Variants of a minibinder against bis(5'-nucleosyl)-tetraphosphatase

The target is bis(5'-nucleosyl)-tetraphosphatase [asymmetrical] from Decapoda.

Target sequence: MSGLQELRAAGLVIYRCVATEIQYLLMQASYADHHWTPPKGHVDPGESDLETALRETQEEAGLSRNDFTLIDSFKKELKYEVRGKPKTVIYWLAELNNGSKEVTLSEEHQEYRWLPLAEASSLAKFPEMISTLEESEEFIKKYKQK

Starting minibinder sequence: RRRPRTRAEERRRRARRAGDYLDDRRRYLSEGDYERHLALLFRQMAAAGLYDEAMAEYEAMLQQ

Here is the predicted structure of the unmutated complex.
Amino acid sequence: MSGLQELRAAGLVIYRCVATEIQYLLMQASYADHHWTPPKGHVDPGESDLETALRETQEEAGLSRNDFTLIDSFKKELKYEVRGKPKTVIYWLAELNNGSKEVTLSEEHQEYRWLPLAEASSLAKFPEMISTLEESEEFIKKYKQK
Amino acid sequence: RRRPRTRAEERRRRARRAGDYLDDRRRYLSEGDYERHLALLFRQMAAAGLYDEAMAEYEAMLQQ
């Protein structure tokens, strides 16, 4: 097959509000350099980007649609090249309904934390992920202050 | 609609996810740092019994 296949992944930036503090879910990989990310994964054949984000959230964090409120008016799209092929990653935003709900990790993650923006950004380290978190917070503040 | 993944499918998915993380960071790493992380990833995957998957990903990533 001579055509380039676009690589697509989708994930969910999940936050909770504890008093006036917005906290983001990051999960620590159990492999490589044990990096921290939101739930995210490849779009499977026959899935939409949103279906992927929801499935990956359930599989990796144990959170189902009933555990959060999807804020589908926010969508962050990241585009870059991987091995000469275009890649698109899309993040939606969601608020945890019950701030005390526990995350249930798969074996692919060894720890999770709820962190305010500065600390989440420090752990995320990846510039485009930091930008995503910053844009999420800007949106959340406008969304909740209306 | 979607059946549960076999253990082999889960291993391949895990290997791909690990490689994706490194691919996503490639543009921020020096060549030496990238090669060091790639070698570490290969060793971790091989130790976990993912040898064929690890070899395929390792070779694909070296073609970048």

All structures and changes in binding described here are computed predictions, not measurements.

1. The variant Arg13Lys/Asp20Ala/Asp23Glu is predicted to bind more weakly than the starting design, which remains the working design. All three positions lie in the binder's first helix. Arg13 forms salt bridges with target Glu56, Glu59 and Glu108, Asp20 hydrogen-bonds to target His42, and Asp23 pairs with target Arg83 while resting against Val82. Alanine cannot make the side-chain hydrogen bond, and the other mutations keep their charges but change shape or reach. The variant cannot be placed reliably on the target, and the mutations' separate effects are unknown.

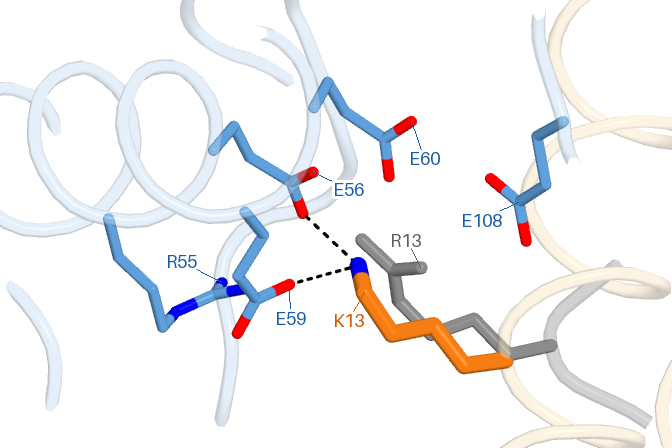
Arg13Lys beside target Arg55, Glu56, Glu59 and Glu108, with the old side chain in gray, the new one in orange and target residues in blue. The close-ups each come from a single predicted structure, whose polar contacts are dashed; the text counts only contacts that most of the models share.

2. For Asp20Arg/Glu31Arg/His37Glu, the predicted effect is negative. In the binder's second helix, Glu31 has no lasting contact with the target and His37 only grazes target Asp33. No dependable bound structure emerges, but chemistry suggests two possible costs: a long, positive arginine replaces the partner of target His42, and the glutamate at position 37 brings negative charge near Asp33.

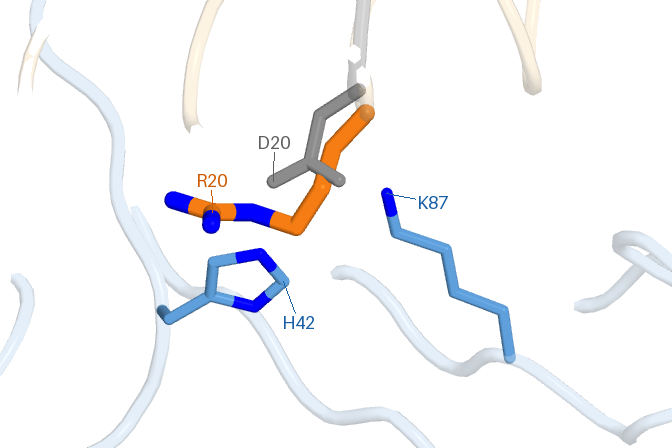
Asp20Arg, overlaid on the working design's pose, with target His42 and Lys87.

3. Arg16Tyr/Asp24Gln/Ala60Gln is expected to be a weaker binder. In the working design's first helix, Arg16 lies against target His42, while Asp24 bridges target Lys40 and Lys87 and hydrogen-bonds to Tyr80. Ala60, in the third helix, scarcely reaches target Arg83. Removing the negative charge between two lysines is a plausible cause, although the variant's binding mode is uncertain and the other mutations may contribute.

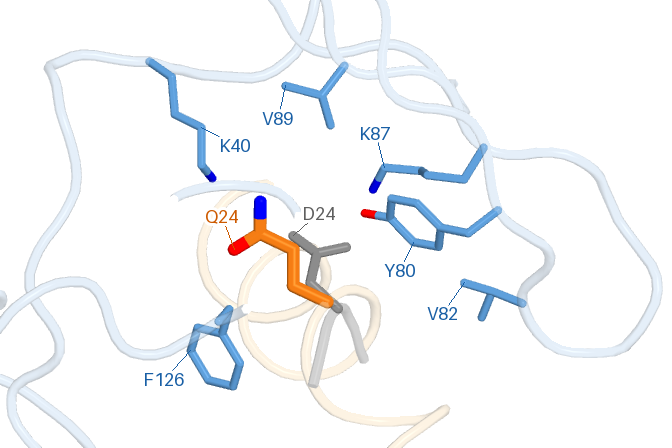
Asp24Gln among target Lys40, Tyr80, Lys87 and Phe126.

4. The single mutation Arg13Tyr is computed to be unfavorable. The binder's arginine sits close to a like charge, target Arg55, but also engages three target glutamates. The tyrosine's contacts cannot be established. A reasonable inference is that attraction to this acidic patch outweighs the repulsion, so that a neutral ring gives up more than it relieves.

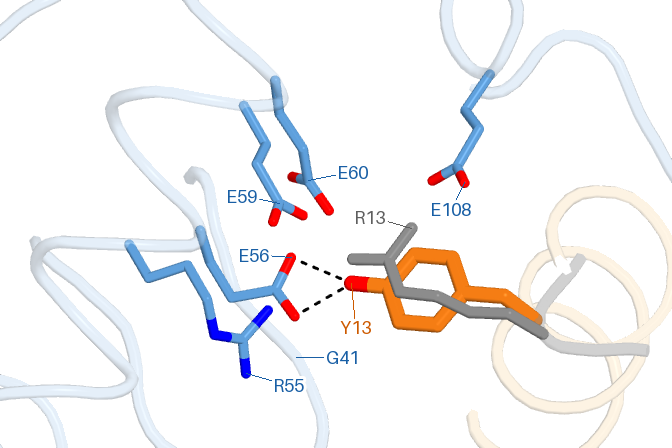
Arg13Tyr with target Arg55, Glu56, Glu59, Glu60 and Glu108.

5. With Arg1Met/Asp20Leu/Asp23Gly, the modelled interface deteriorates. Binder Arg1, in the opening loop, has no regular partner, so the aspartates are the likelier source of the loss. Leucine cannot hydrogen-bond to target His42 through its side chain, and glycine offers nothing to target Val82 or Arg83 and may loosen the helix. Without a trustworthy structure for the variant, these explanations remain tentative.

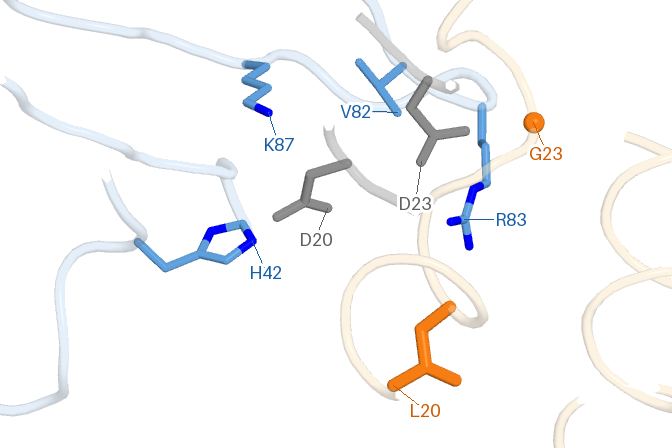
Asp20Leu and Asp23Gly, superimposed on the working design's pose, with target His42, Val82 and Arg83.

6. Arg13Pro is predicted to bind more weakly. Its position on the target is unresolved, but proline cannot form the arginine's salt bridges and tends to disrupt a helix. Together with the tyrosine result, this suggests that binder position 13 benefits from a long, positive side chain. Whether lysine could serve is unclear, since it appears only alongside other mutations.

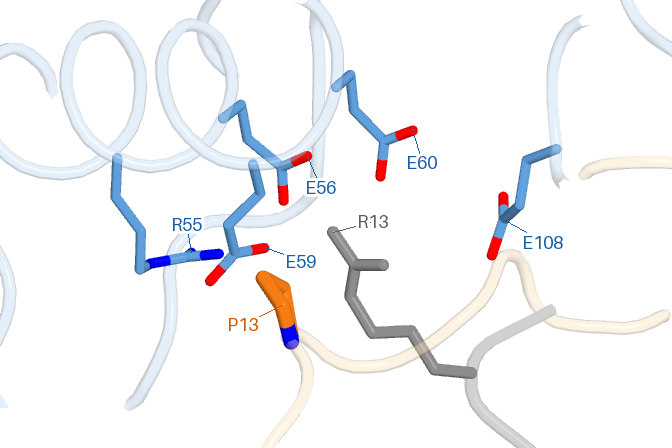
Arg13Pro, placed on the working design's pose, near target Arg55, Glu56, Glu59 and Glu108.

7. The predicted effect of Met45Leu is positive. Methionine at this second-helix position makes no persistent contact, whereas leucine packs against target Tyr31, its branched, nonpolar side chain probably fitting the aromatic ring better. Elsewhere, binder Arg17 gains a salt bridge to target Glu59, Arg25 gains packing with target His35, and Tyr28 gains a hydrogen bond to target Glu128. Binder Gln44 and Gln64 lose their packing with target Ala32 and Arg83, respectively. This variant becomes the working design.

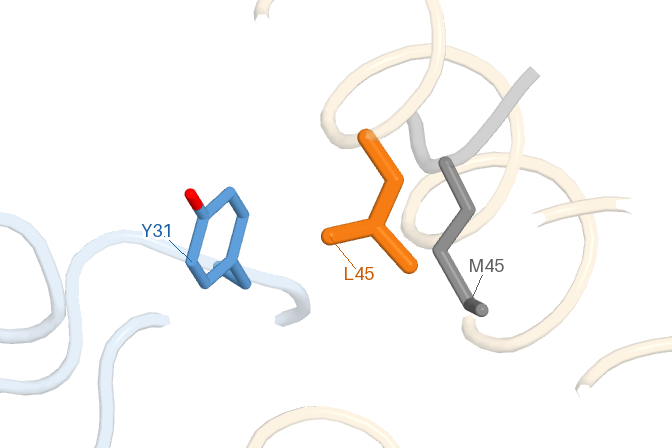
Met45Leu beside target Tyr31.

8. Added to the design carrying Leu45, Asp20Glu/Arg25Gln/Glu57Val is computed to be unfavorable. Binder Glu20 preserves the hydrogen bond and packing with target His42, and neither residue at third-helix position 57 engages the target consistently. The clearest change is at position 25 in the first helix. Arginine forms a salt bridge with target Asp33, hydrogen-bonds to His35 and lies against His35 and Phe126, while glutamine keeps only the Phe126 contact. That loss may explain the result, though binder Met61 also loses contact with target Arg83.

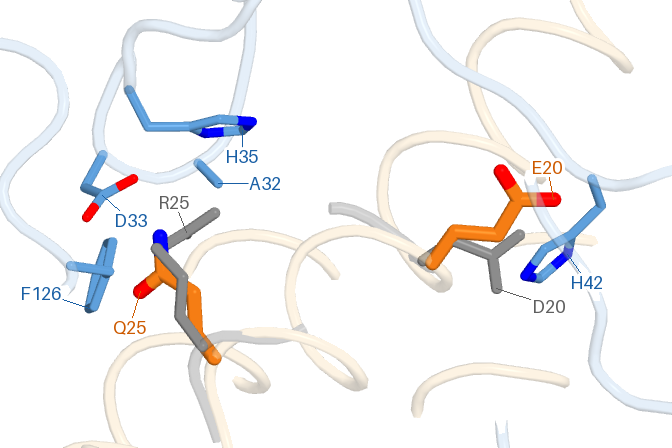
Arg25Gln and Asp20Glu with target Asp33, His35, His42 and Phe126.

9. Arg25Met alone is expected to give a weaker binder. Like glutamine, methionine still touches target Phe126 but gives up Asp33 and His35. Binder Arg13 gains a salt bridge to target Glu60, but Arg17 loses its bridge to target Glu59, and binder Leu41 and Gln44 no longer pack against target Tyr31. A long, flexible side chain is apparently insufficient at position 25 without arginine's charged, hydrogen-bonding tip.

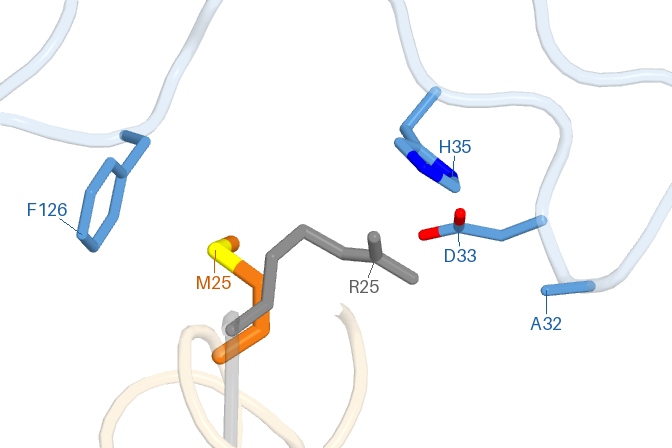
Arg25Met beside target Ala32, Asp33, His35 and Phe126.

10. Arg25Pro is predicted to bind far more weakly. The model yields no reliable complex. Proline lacks the reach and charge with which the binder's arginine engages target Asp33, His35 and Phe126, and it also lacks the backbone amide hydrogen that a helix normally uses. Distortion of the first helix could explain why the penalty exceeds that of methionine.

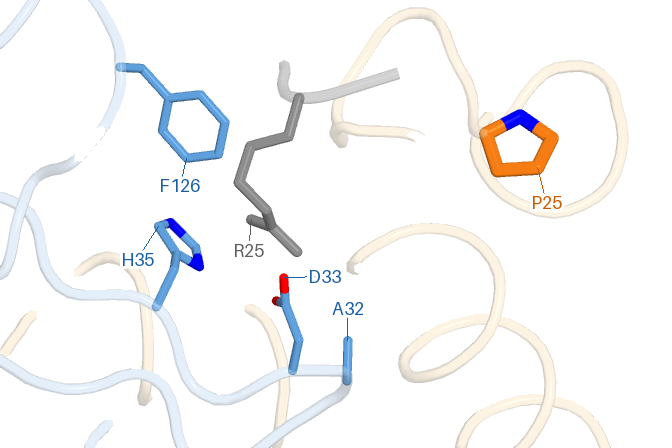
Arg25Pro, overlaid on the working design's pose, with target Asp33, His35 and Phe126.

11. The modelled interface deteriorates with Arg5Asp. From the binder's opening loop, Arg5 forms salt bridges with target Asp44 and Glu59, despite lying near target Arg55. Where the aspartate settles is uncertain, but reversing the charge presumably turns those attractions into repulsions, and any benefit from Arg55 seems too small to compensate.

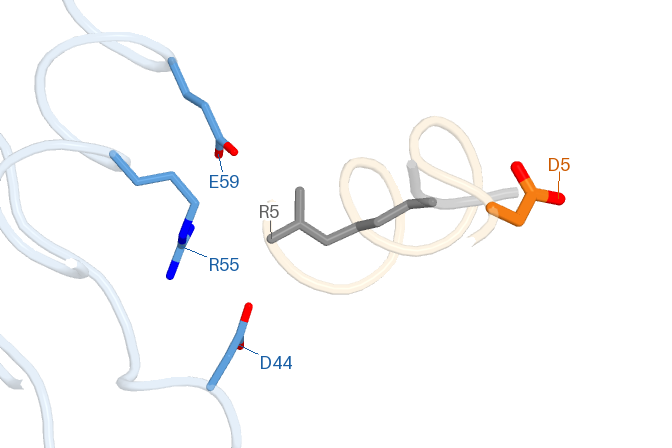
Arg5Asp with target Asp44, Arg55 and Glu59.

12. Arg5Leu/Arg25Pro/Leu40Ile is computed to be strongly unfavorable. It removes two salt-bridging arginines from the binder and reshapes Leu40, which rests against target Ala32 from the second helix. No bound arrangement can be assigned with confidence. Arg25Pro carries a large penalty by itself and could account for this one, so little can be learned about isoleucine at position 40.

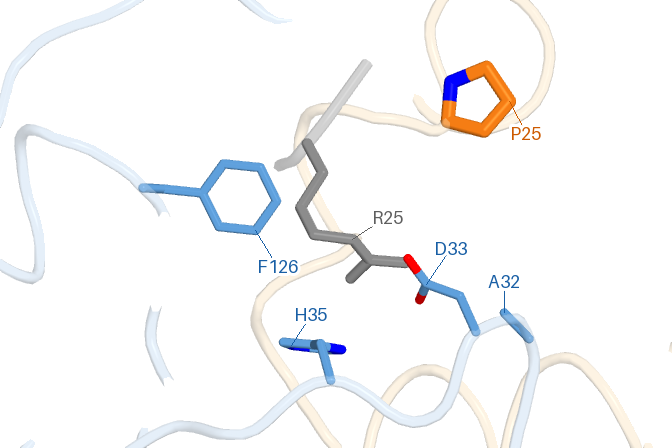
Arg25Pro in the triple variant, superimposed on the working design's pose, with target Ala32, Asp33, His35 and Phe126.

13. Tyr21Arg is predicted to bind far more tightly. Tyrosine at this first-helix position lies against target Ala29, His35 and His109 and hydrogen-bonds to His109. Arginine instead forms salt bridges with target Glu60 and Glu108 and packs along the latter, so the gain probably comes from matching the charge of this acidic patch. Binder Leu22 and Leu41 also gain contact with target Ala32 as Leu40 loses it, and binder Asp23 no longer touches target Val82. Arg21 joins Leu45 in the working design.

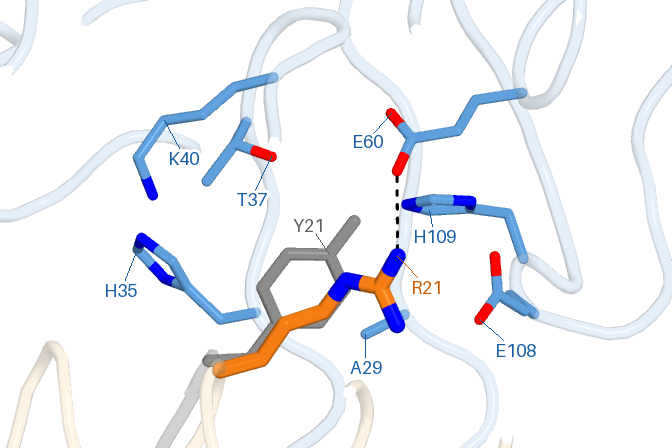
Tyr21Arg among target Ala29, His35, Glu60, Glu108 and His109.

14. For Arg25Leu, the predicted effect is strongly negative. In the working design, binder Arg25 still pairs with target Asp33 and lies against His35 and Phe126. Leucine suits a helix, so its lack of charge and shorter, branched shape are likelier problems than backbone strain. The variant has no dependable pose, which leaves the size of the loss unexplained.

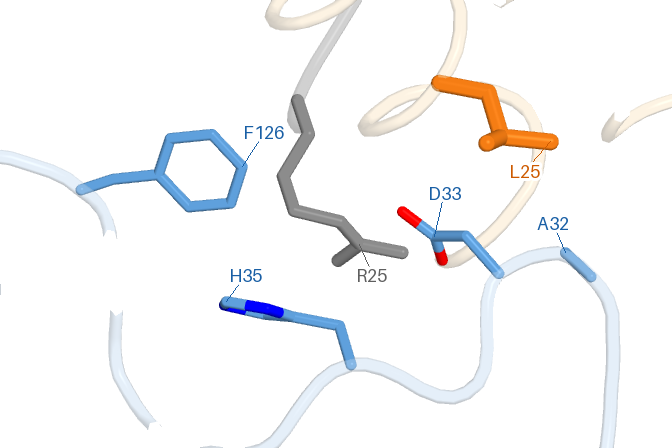
Arg25Leu, placed on the working design's pose, near target Asp33, His35 and Phe126.

15. With His37Gln/Leu41Ile/Ala60Glu, the modelled interface improves. In the binder's second helix, Gln37 keeps histidine's packing against target Asp33 and adds a hydrogen bond to it, while Ile41 retains target Ala32 but loses Tyr31. Glu60, in the binder's third helix, has no stable target contact. Elsewhere, binder Arg14 gains a hydrogen bond to target Tyr31, and binder Asp23 and Leu40 regain target Val82 and Ala32, respectively. Packing is lost between binder Leu22 and target Ala32, and between binder Asp24 and target Tyr80. The glutamine amide is a good partner for a carboxylate and may help, but no mutation is tested alone. All three are carried forward.

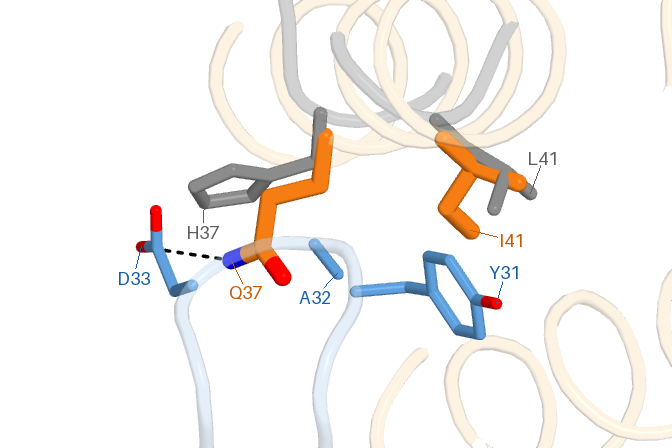
His37Gln and Leu41Ile beside target Tyr31, Ala32 and Asp33.

16. Arg21Asp/Asp24Tyr/Met61His is expected to be a much weaker binder. Binder Asp21 gives up the bridges to target Glu60 and Glu108 for one to Lys40 and contacts with Tyr31 and His35. Binder Tyr24 packs against target Tyr80 and hydrogen-bonds to the Met129 backbone, but forfeits the bridges to Lys40 and Lys87. In the third helix, His61 adds a hydrogen bond to target Arg83. Contacts also grow in the binder's opening loop and diminish at its Arg14 and Asp23. The new interactions probably fail to replace the original charge pairs at positions 21 and 24, and the working design is retained.

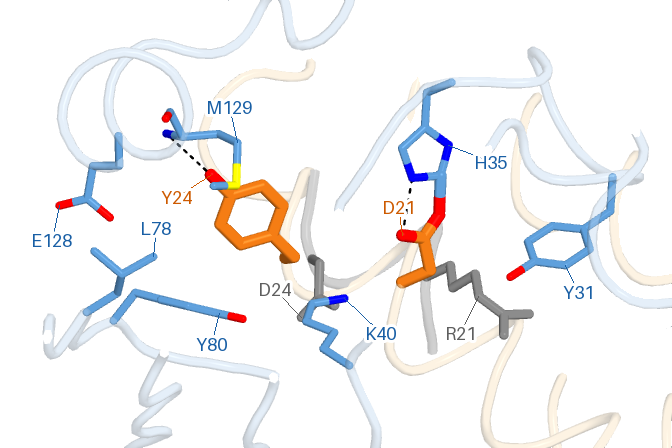
Asp24Tyr and Arg21Asp with target Tyr31, His35, Lys40, Tyr80 and Met129.

The best design overall is variant 15, which carries Tyr21Arg/His37Gln/Leu41Ile/Met45Leu/Ala60Glu. It is predicted to bind far more tightly than the starting design, and its interface is modelled with confidence.

Final sequence: RRRPRTRAEERRRRARRAGDRLDDRRRYLSEGDYERQLALIFRQLAAAGLYDEAMAEYEEMLQQ

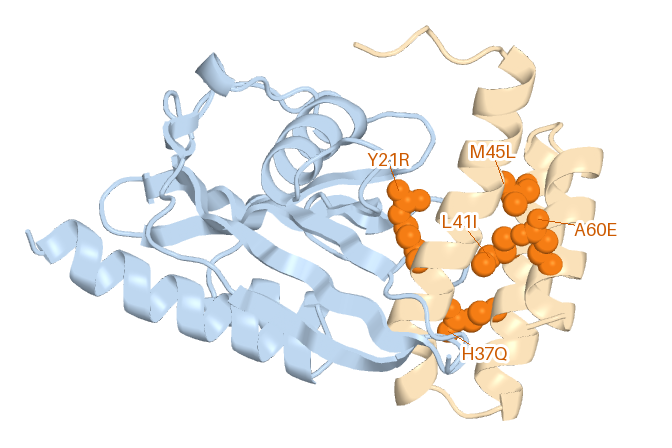
The final complex, with the target in pale blue, the binder in pale orange and side chains that differ from the start as orange spheres.

Against this target, the predictions favor a binder that matches each charged patch with the opposite charge, chiefly along its first helix. Arginines at binder positions 13, 17 and 21, supported by Arg5 in the loop, meet the cluster of target Glu56, Glu59, Glu60 and Glu108, with Arg21 giving the largest predicted gain. Aspartates at 23 and 24 pair with target Arg83 and with Lys40 and Lys87, respectively, while a carboxylate at 20 hydrogen-bonds to target His42. The evidence for these acidic positions comes only from combined mutations. Position 25 favors arginine over every replacement tried, although in the final model it keeps only its packing with target His35 and Phe126, and binder Arg36 supplies the salt bridge to Asp33.

On the second helix, the predictions favor leucine at 45 against target Tyr31. They are also consistent with nonpolar side chains at 40 and 41 against target Ala32 and a hydrogen-bond donor at 37 beside target Asp33. They disfavor proline in the first helix, neutralizing or reversing the paired charges, and trading the arginine at 13 or 25 for a hydrophobic side chain.